How can a small protein hold on to a site where greasy side chains lie among charged and polar ones? It has to cover the nonpolar surface without stranding groups that need water or a hydrogen-bonding partner. The target here is a peptidyl-prolyl cis-trans isomerase from Dikarya, and the binder is a 63-residue minibinder.

Target sequence: MFKTTLTKPLTFKSARFFSTTPRAWGTKVFFNTSINGEKQPPITFELYDDVTPITAENFRVLCTGEKGVGYKGSIFHRIIPQFMLQGGDFETGKGYGGYSPTHNNDKFNDENFIKKHDRPGLLSMANAGPNTNGSQFFITTVPCPWLDGKHVVFGEVVDGFDVVKKIESCGTSSGTPSASVVIEESGEAEK

Starting binder: MKVDFTKEQIDAIYNRAVAEAESIMRSFGVDPSENKEDPVENALRAYLGDELFEQFEEALEAQ

The two are predicted to dock like this:
Amino acid sequence: MFKTTLTKPLTFKSARFFSTTPRAWGTKVFFNTSINGEKQPPITFELYDDVTPITAENFRVLCTGEKGVGYKGSIFHRIIPQFMLQGGDFETGKGYGGYSPTHNNDKFNDENFIKKHDRPGLLSMANAGPNTNGSQFFITTVPCPWLDGKHVVFGEVVDGFDVVKKIESCGTSSGTPSASVVIEESGEAEK
Amino acid sequence: MKVDFTKEQIDAIYNRAVAEAESIMRSFGVDPSENKEDPVENALRAYLGDELFEQFEEALEAQ
Repeated sequence: MFKTTLTKPLTFKSARFFSTTPRAWGTKVFFNTSINGEKQPPITFELYDDVTPITAENFRVLCTGEKGVGYKGSIFHRIIPQFMLQGGDFETGKGYGGYSPTHNNDKFNDENFIKKHDRPGLLSMANAGPNTNGSQFFITTVPCPWLDGKHVVFGEVVDGFDVVKKIESCGTSSGTPSASVVIEESGEAEK
Repeated sequence: MKVDFTKEQIDAIYNRAVAEAESIMRSFGVDPSENKEDPVENALRAYLGDELFEQFEEALEAQ
């Protein structure tokens, strides 16, 4: 049953993320997080506006809170080491809630699956099956190719990945965090 | 650090990792029967850390 993966080198491919952005003008957003009340340096994301404009705009609006709901004050409710950090349930904080204020306070369709889960630091939409995107998202901490075609990748961490790794260390195998990880502030990044 | 894993320890650790990987896959809408190799390895690394994972892998192969 368990096969061959035991003789493989590390799961990371030797390929590296090359330094240039794929776009000249991707929207940038940020989180200022805390871990048990201790403020962390910012995490900055670049959104793939050219590839997933609808999904990217949903996330941007939830970062700014300009529609009256958003990520400010919400938590990372599920953190699994060697996998991902999940948050964005501003409704319940437990993974049952969240919705899209850009889609009539409801869910929206999977925009496309062009981007793959091929490295750490990717932003992808959590969902409850096909075409159920709301506000919940996850940040990869390893490649997750087994999610390709099922979750929409719409952005990436461009600064503050060390904070992502620190948050990851607060996770457990069940996903219940060992620390309170709060998005104290979020918004669109300035020049 | 070196650890002699017993057969019983190997089976218990491996079965735990499989169960956790399968639970993770289901929660993300992925059927565990399709593709579980990477999630199982990731679960093992999370439990053991990289150093013990390498020793565990050697012990499992020697079995």

All structures and effects come from computation, not from experiment. Each round makes mutations in the baseline, the best binder so far.

Problem 1. Binder Asp38, in helix 2, only grazes target Pro145 and Trp146. Would D38E likely compromise the binder's hold?

Solution. Unlikely; the hold is predicted to tighten, and D38E joins the baseline. Glu38 rests against target Pro145, probably because its extra methylene gives it the reach.

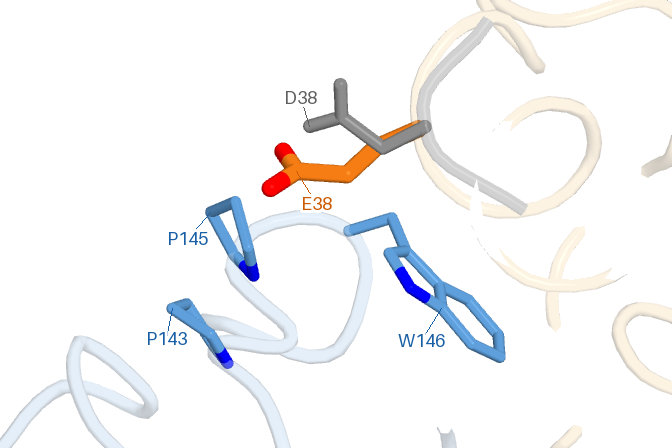
D38E near target Pro143, Pro145 and Trp146, with the old side chain gray, the new one orange and target residues blue. Here and below, any dashes link polar atoms that lie close in one sampled model; only those that persist from model to model count as bonds in the text.

Problem 2. Binder Phe28, in helix 1, nestles among target Phe83, Met84, Phe138, Leu147 and His151, with a backbone hydrogen bond to that histidine. Binder Pro39, in helix 2, meets target Trp146. Is predicted binding lower or higher after F28L and P39S?

Solution. Much lower, and the baseline stands. No reliable binding arrangement emerges. Both mutations remove nonpolar surface, a plausible cause, but their effects cannot be separated.

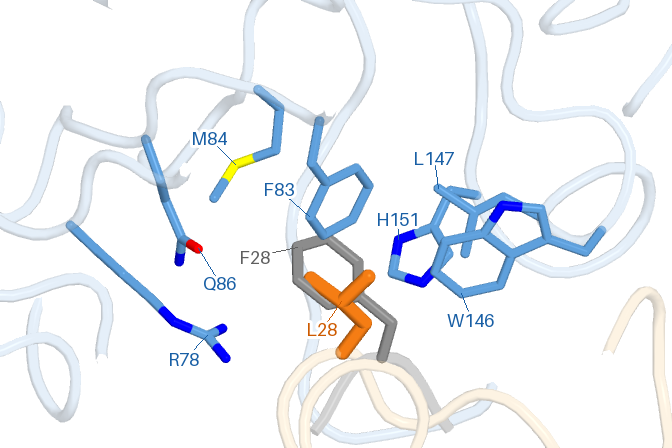
F28L overlaid on the earlier pose, with target residues including Phe83, Met84, Leu147 and His151.

Problem 3. Binder Ile24, in helix 1, touches target Ile80, Phe83 and Trp146, while binder Glu38 meets target Pro145. Classify the predicted effect of I24L and E38D on binding as increased, decreased or unchanged.

Solution. Greatly decreased, so neither is kept. Leu24 loses target Ile80 but retains both aromatic neighbours, and Asp38 again only skims the surface. Undoing the earlier gain probably contributes; leucine's share is unclear.

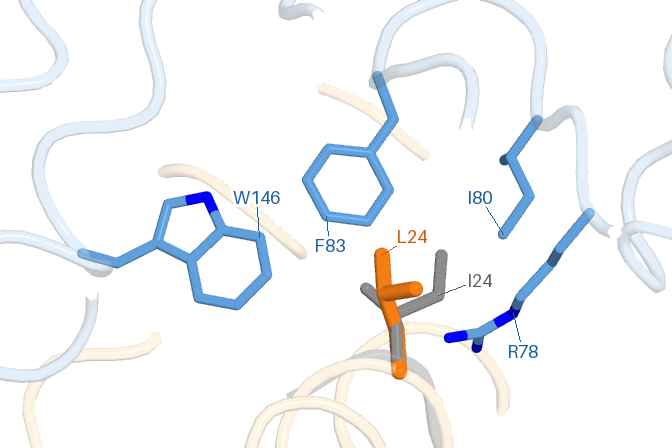
I24L beside target Arg78, Ile80, Phe83 and Trp146.

Problem 4. Binder Glu38 lies against target Pro145. Would E38N likely compromise the hold?

Solution. Yes, severely, according to the prediction, and Glu38 stays. The variant cannot be placed with confidence. Asparagine is shorter than glutamate and, unlike aspartate, also uncharged, which may matter, though no contact establishes this.

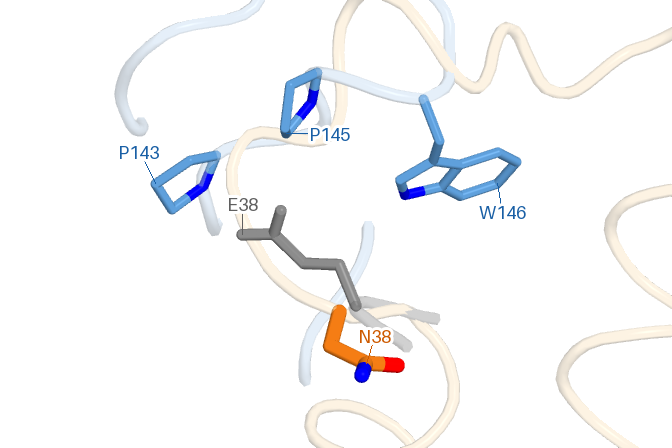
E38N overlaid on the earlier pose, near target Pro143, Pro145 and Trp146.

Problem 5. Binder Glu20, in helix 1, brushes target Ser173, and binder Val30, in the loop, contacts target Trp146 and Lys150. Is predicted binding lower or higher after E20D and V30A?

Solution. Far lower, and the pair is dropped. Asp20 and Ala30 keep the same neighbours despite being smaller, so the contacts do not explain the loss.

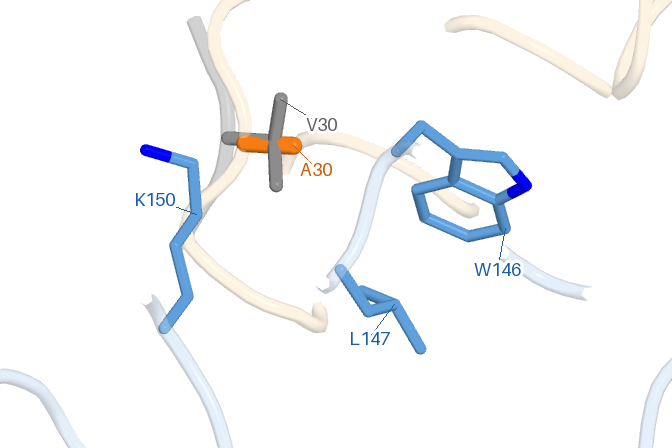
V30A beside target Trp146, Leu147 and Lys150.

Problem 6. Binder Ile24 sits against target Ile80, Phe83 and Trp146, and binder Asn42, in helix 2, against target Gln82. Classify predicted binding after I24M and N42W as increased, decreased or unchanged.

Solution. Sharply decreased, leaving the baseline as it is. There is no dependable model of the complex. Tryptophan may be too bulky here, or flexible methionine may fit less snugly than isoleucine.

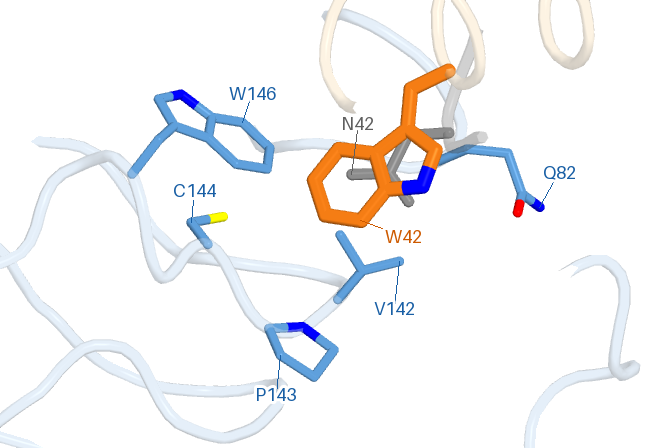
N42W with target residues including Gln82, Val142, Pro143 and Trp146.

Problem 7. Binder Glu20 scarcely reaches target Ser173, and binder Ser27, also in helix 1, hydrogen-bonds to target Arg78. Would E20Q and S27D likely compromise the hold?

Solution. Unlikely; the modelled hold tightens, and both enter the baseline. Gln20 settles against target Ser173, and Asp27 forms a salt bridge with target Arg78. Pairing opposite charges is an appealing explanation, but either mutation could supply the gain.

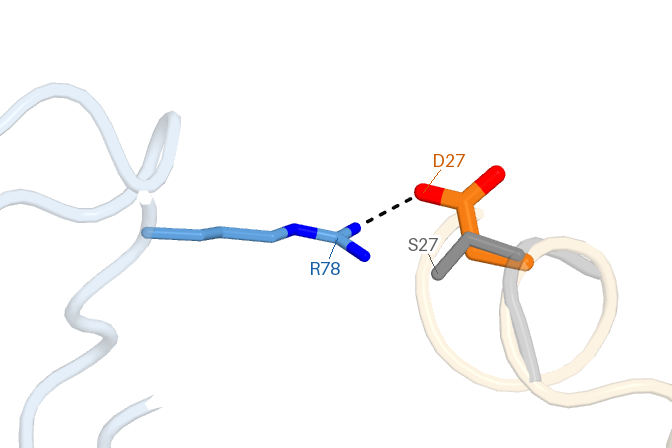
S27D beside target Arg78.

Problem 8. In helix 2, binder Pro39 leans on target Trp146, and binder Ala46 on target Pro81 and Gln82. Is predicted binding lower or higher after P39E and A46V?

Solution. Much lower, and neither carries forward. The binder finds no convincing placement. A charged glutamate may be a poor substitute for proline against an aromatic ring, and beta-branched valine may suit the helix less well than alanine.

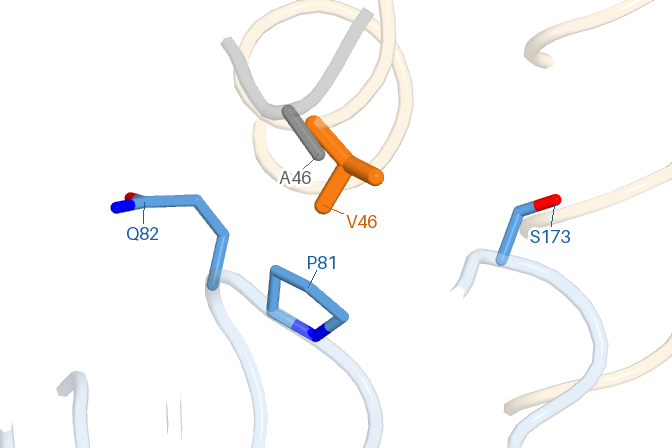
A46V overlaid on the earlier pose, near target Pro81, Gln82 and Ser173.

Problem 9. Binder Glu34, in the loop, forms a salt bridge with target Lys150, and binder Arg45, in helix 2, lies against target Gln82. Classify predicted binding after E34Y and R45A as increased, decreased or unchanged.

Solution. Decreased, so the baseline stays. Tyr34 makes no lasting contact, and Ala45 hardly reaches target Gln82. The lost charge pair, the lost packing or both could be responsible.

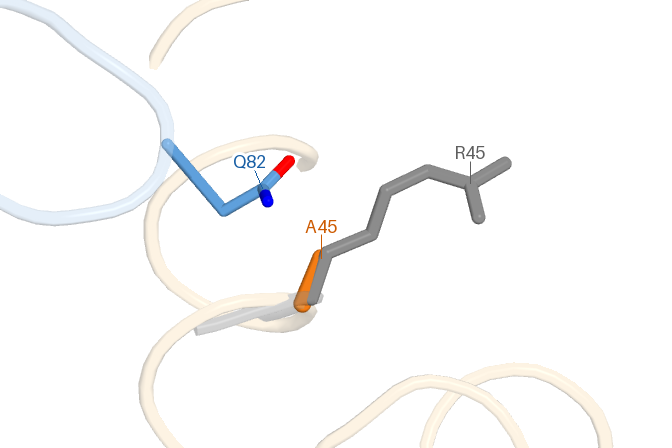
R45A beside target Gln82.

Problem 10. Binder Ala46 contacts target Pro81 and Gln82, while its helix neighbour Tyr47 grazes target Ser173. Would A46L and Y47F likely compromise the hold?

Solution. Unlikely; a firmer hold is predicted, and both join the baseline. Leu46 keeps alanine's partners and adds target Ser173, which Phe47 still only grazes. Elsewhere, binder Gln20 gains a hydrogen bond to that serine's backbone, and binder Ile24 loses target Ile80. Leucine may fill spare room, although its effect is not isolated.

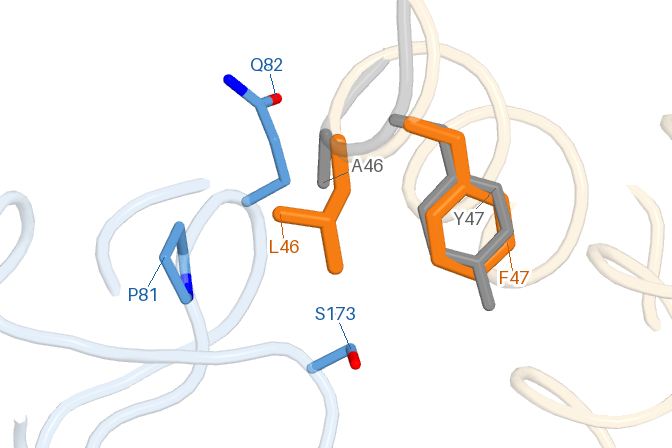
A46L and Y47F near target Pro81, Gln82 and Ser173.

Problem 11. Binder Phe28 occupies the pocket formed by target Phe83, Met84, Phe138, Leu147 and His151. Is predicted binding lower or higher after F28V?

Solution. Far lower, and Phe28 stays. Val28 retains the backbone hydrogen bond to target His151 but packs only against target Trp146 and Leu147. It seems too short to fill the hydrophobic pocket as the ring does.

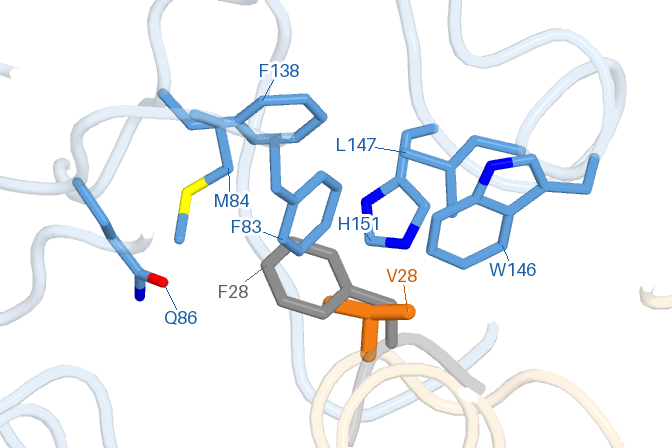
F28V among target residues including Phe83, Phe138, Trp146, Leu147 and His151.

Problem 12. Binder Ile24 now touches target Phe83 and Trp146. Classify predicted binding after I24L alone as increased, decreased or unchanged.

Solution. Essentially unchanged, so the baseline keeps Ile24. Leu24 contacts only target Phe83, while binder Glu38 picks up target Trp146, perhaps compensating. This suggests that leucine alone does not account for round 3, though the baseline differs.

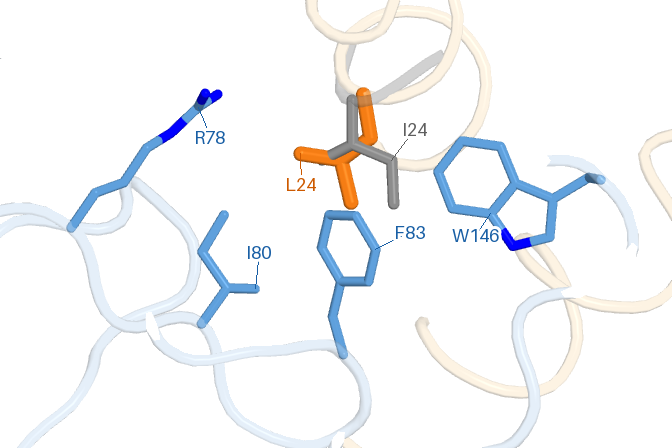
I24L beside target Arg78, Ile80, Phe83 and Trp146.

Problem 13. Binder Asn42 meets target Gln82, and binder Leu46 meets target Pro81, Gln82 and Ser173. Would N42A and L46Y likely compromise the hold?

Solution. Yes, a weaker hold is expected, and both are set aside. All those contacts persist, and Tyr46 even adds target Thr172. The contacts leave the decline unexplained; touching more residues need not mean fitting better.

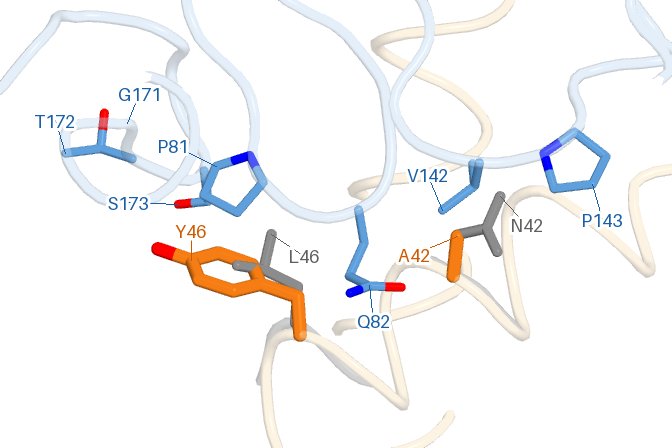
L46Y and N42A with target residues including Pro81, Gln82, Thr172 and Ser173.

Problem 14. Binder Phe28 fills the pocket around target Phe83 and Met84, and binder Val30 touches target Trp146. Is predicted binding lower or higher after F28E and V30A?

Solution. Much lower, and the baseline is retained. No trustworthy arrangement is found. Burying a carboxylate in a greasy pocket is probably costly, and trimming valine may add to the loss.

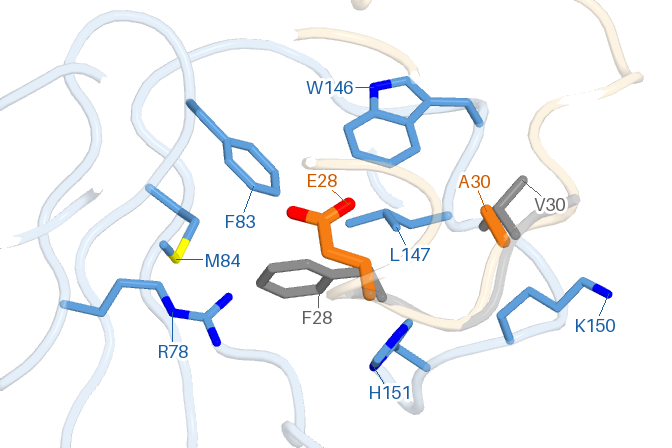
F28E and V30A overlaid on the earlier pose, with target residues including Phe83, Met84, Trp146 and Lys150.

Problem 15. Binder Phe28 sits in the same pocket, and binder Pro39 rests on target Trp146. Classify predicted binding after F28A and P39A as increased, decreased or unchanged.

Solution. Greatly decreased, and neither is adopted. The binder's position becomes uncertain. Alanine's methyl group presumably cannot replace the packing surface of a ring, though the blame cannot be divided between the two positions.

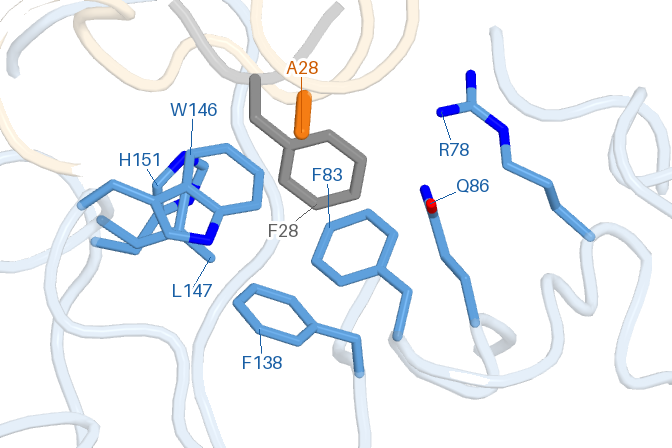
F28A overlaid on the earlier pose, with target residues including Phe83, Phe138, Leu147 and His151.

Problem 16. Binder Gln20 lies against target Ser173 and hydrogen-bonds to its backbone. Would Q20P likely compromise the hold?

Solution. Yes, the computed hold weakens greatly, and Gln20 stays. Pro20 has no persistent contact, and the binder shifts. Its Ile24 trades target Trp146 for Ile80, its Val30 gains target Lys150, and its Asn42 and Arg45 leave target Gln82. Proline cannot donate the hydrogen bond and may distort helix 1, which could explain such widespread changes.

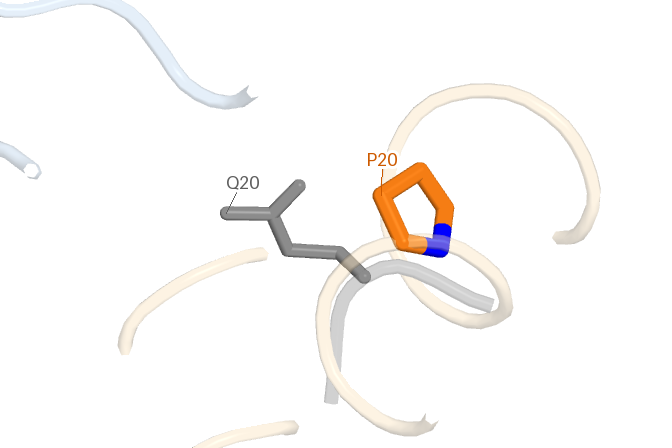
Q20P, with the old binder overlaid on the new pose.

The best design overall is the baseline from round 10, carrying E20Q, S27D, D38E, A46L and Y47F. It is predicted to bind far better than the starting binder, and its interface is modelled with confidence.

Final binder: MKVDFTKEQIDAIYNRAVAQAESIMRDFGVDPSENKEEPVENALRLFLGDELFEQFEEALEAQ

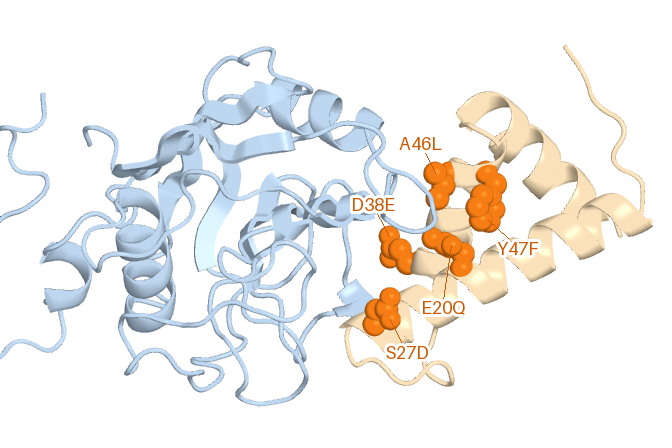
The final complex, with the target pale blue, the binder pale orange and side chains that differ from the start as orange spheres.

The predictions favor a binder built around phenylalanine at position 28, filling the pocket of target Phe83, Met84, Phe138, Leu147 and His151. Nearby, the binder's nonpolar Ile24, Met25, Val30 and Pro39 surround target Trp146. Leucine is tolerated at 24 in the final design, and glutamate at 38, reaching target Pro145, is preferred to aspartate or asparagine.

Around that core, the favored binder has glutamine at 20 to hydrogen-bond to the backbone of target Ser173, aspartate at 27 to pair with target Arg78, and leucine at 46 against target Pro81, Gln82 and Ser173, although each of these arrives alongside a second mutation. It also keeps Asn42 and Arg45 against target Gln82.

The predictions most clearly disfavor a small side chain at binder position 28, asparagine at 38 and proline at 20. On the less direct evidence of paired mutations, they also advise against putting a charge at 28, replacing Pro39, shrinking Val30, or giving up Glu34 and Arg45 together.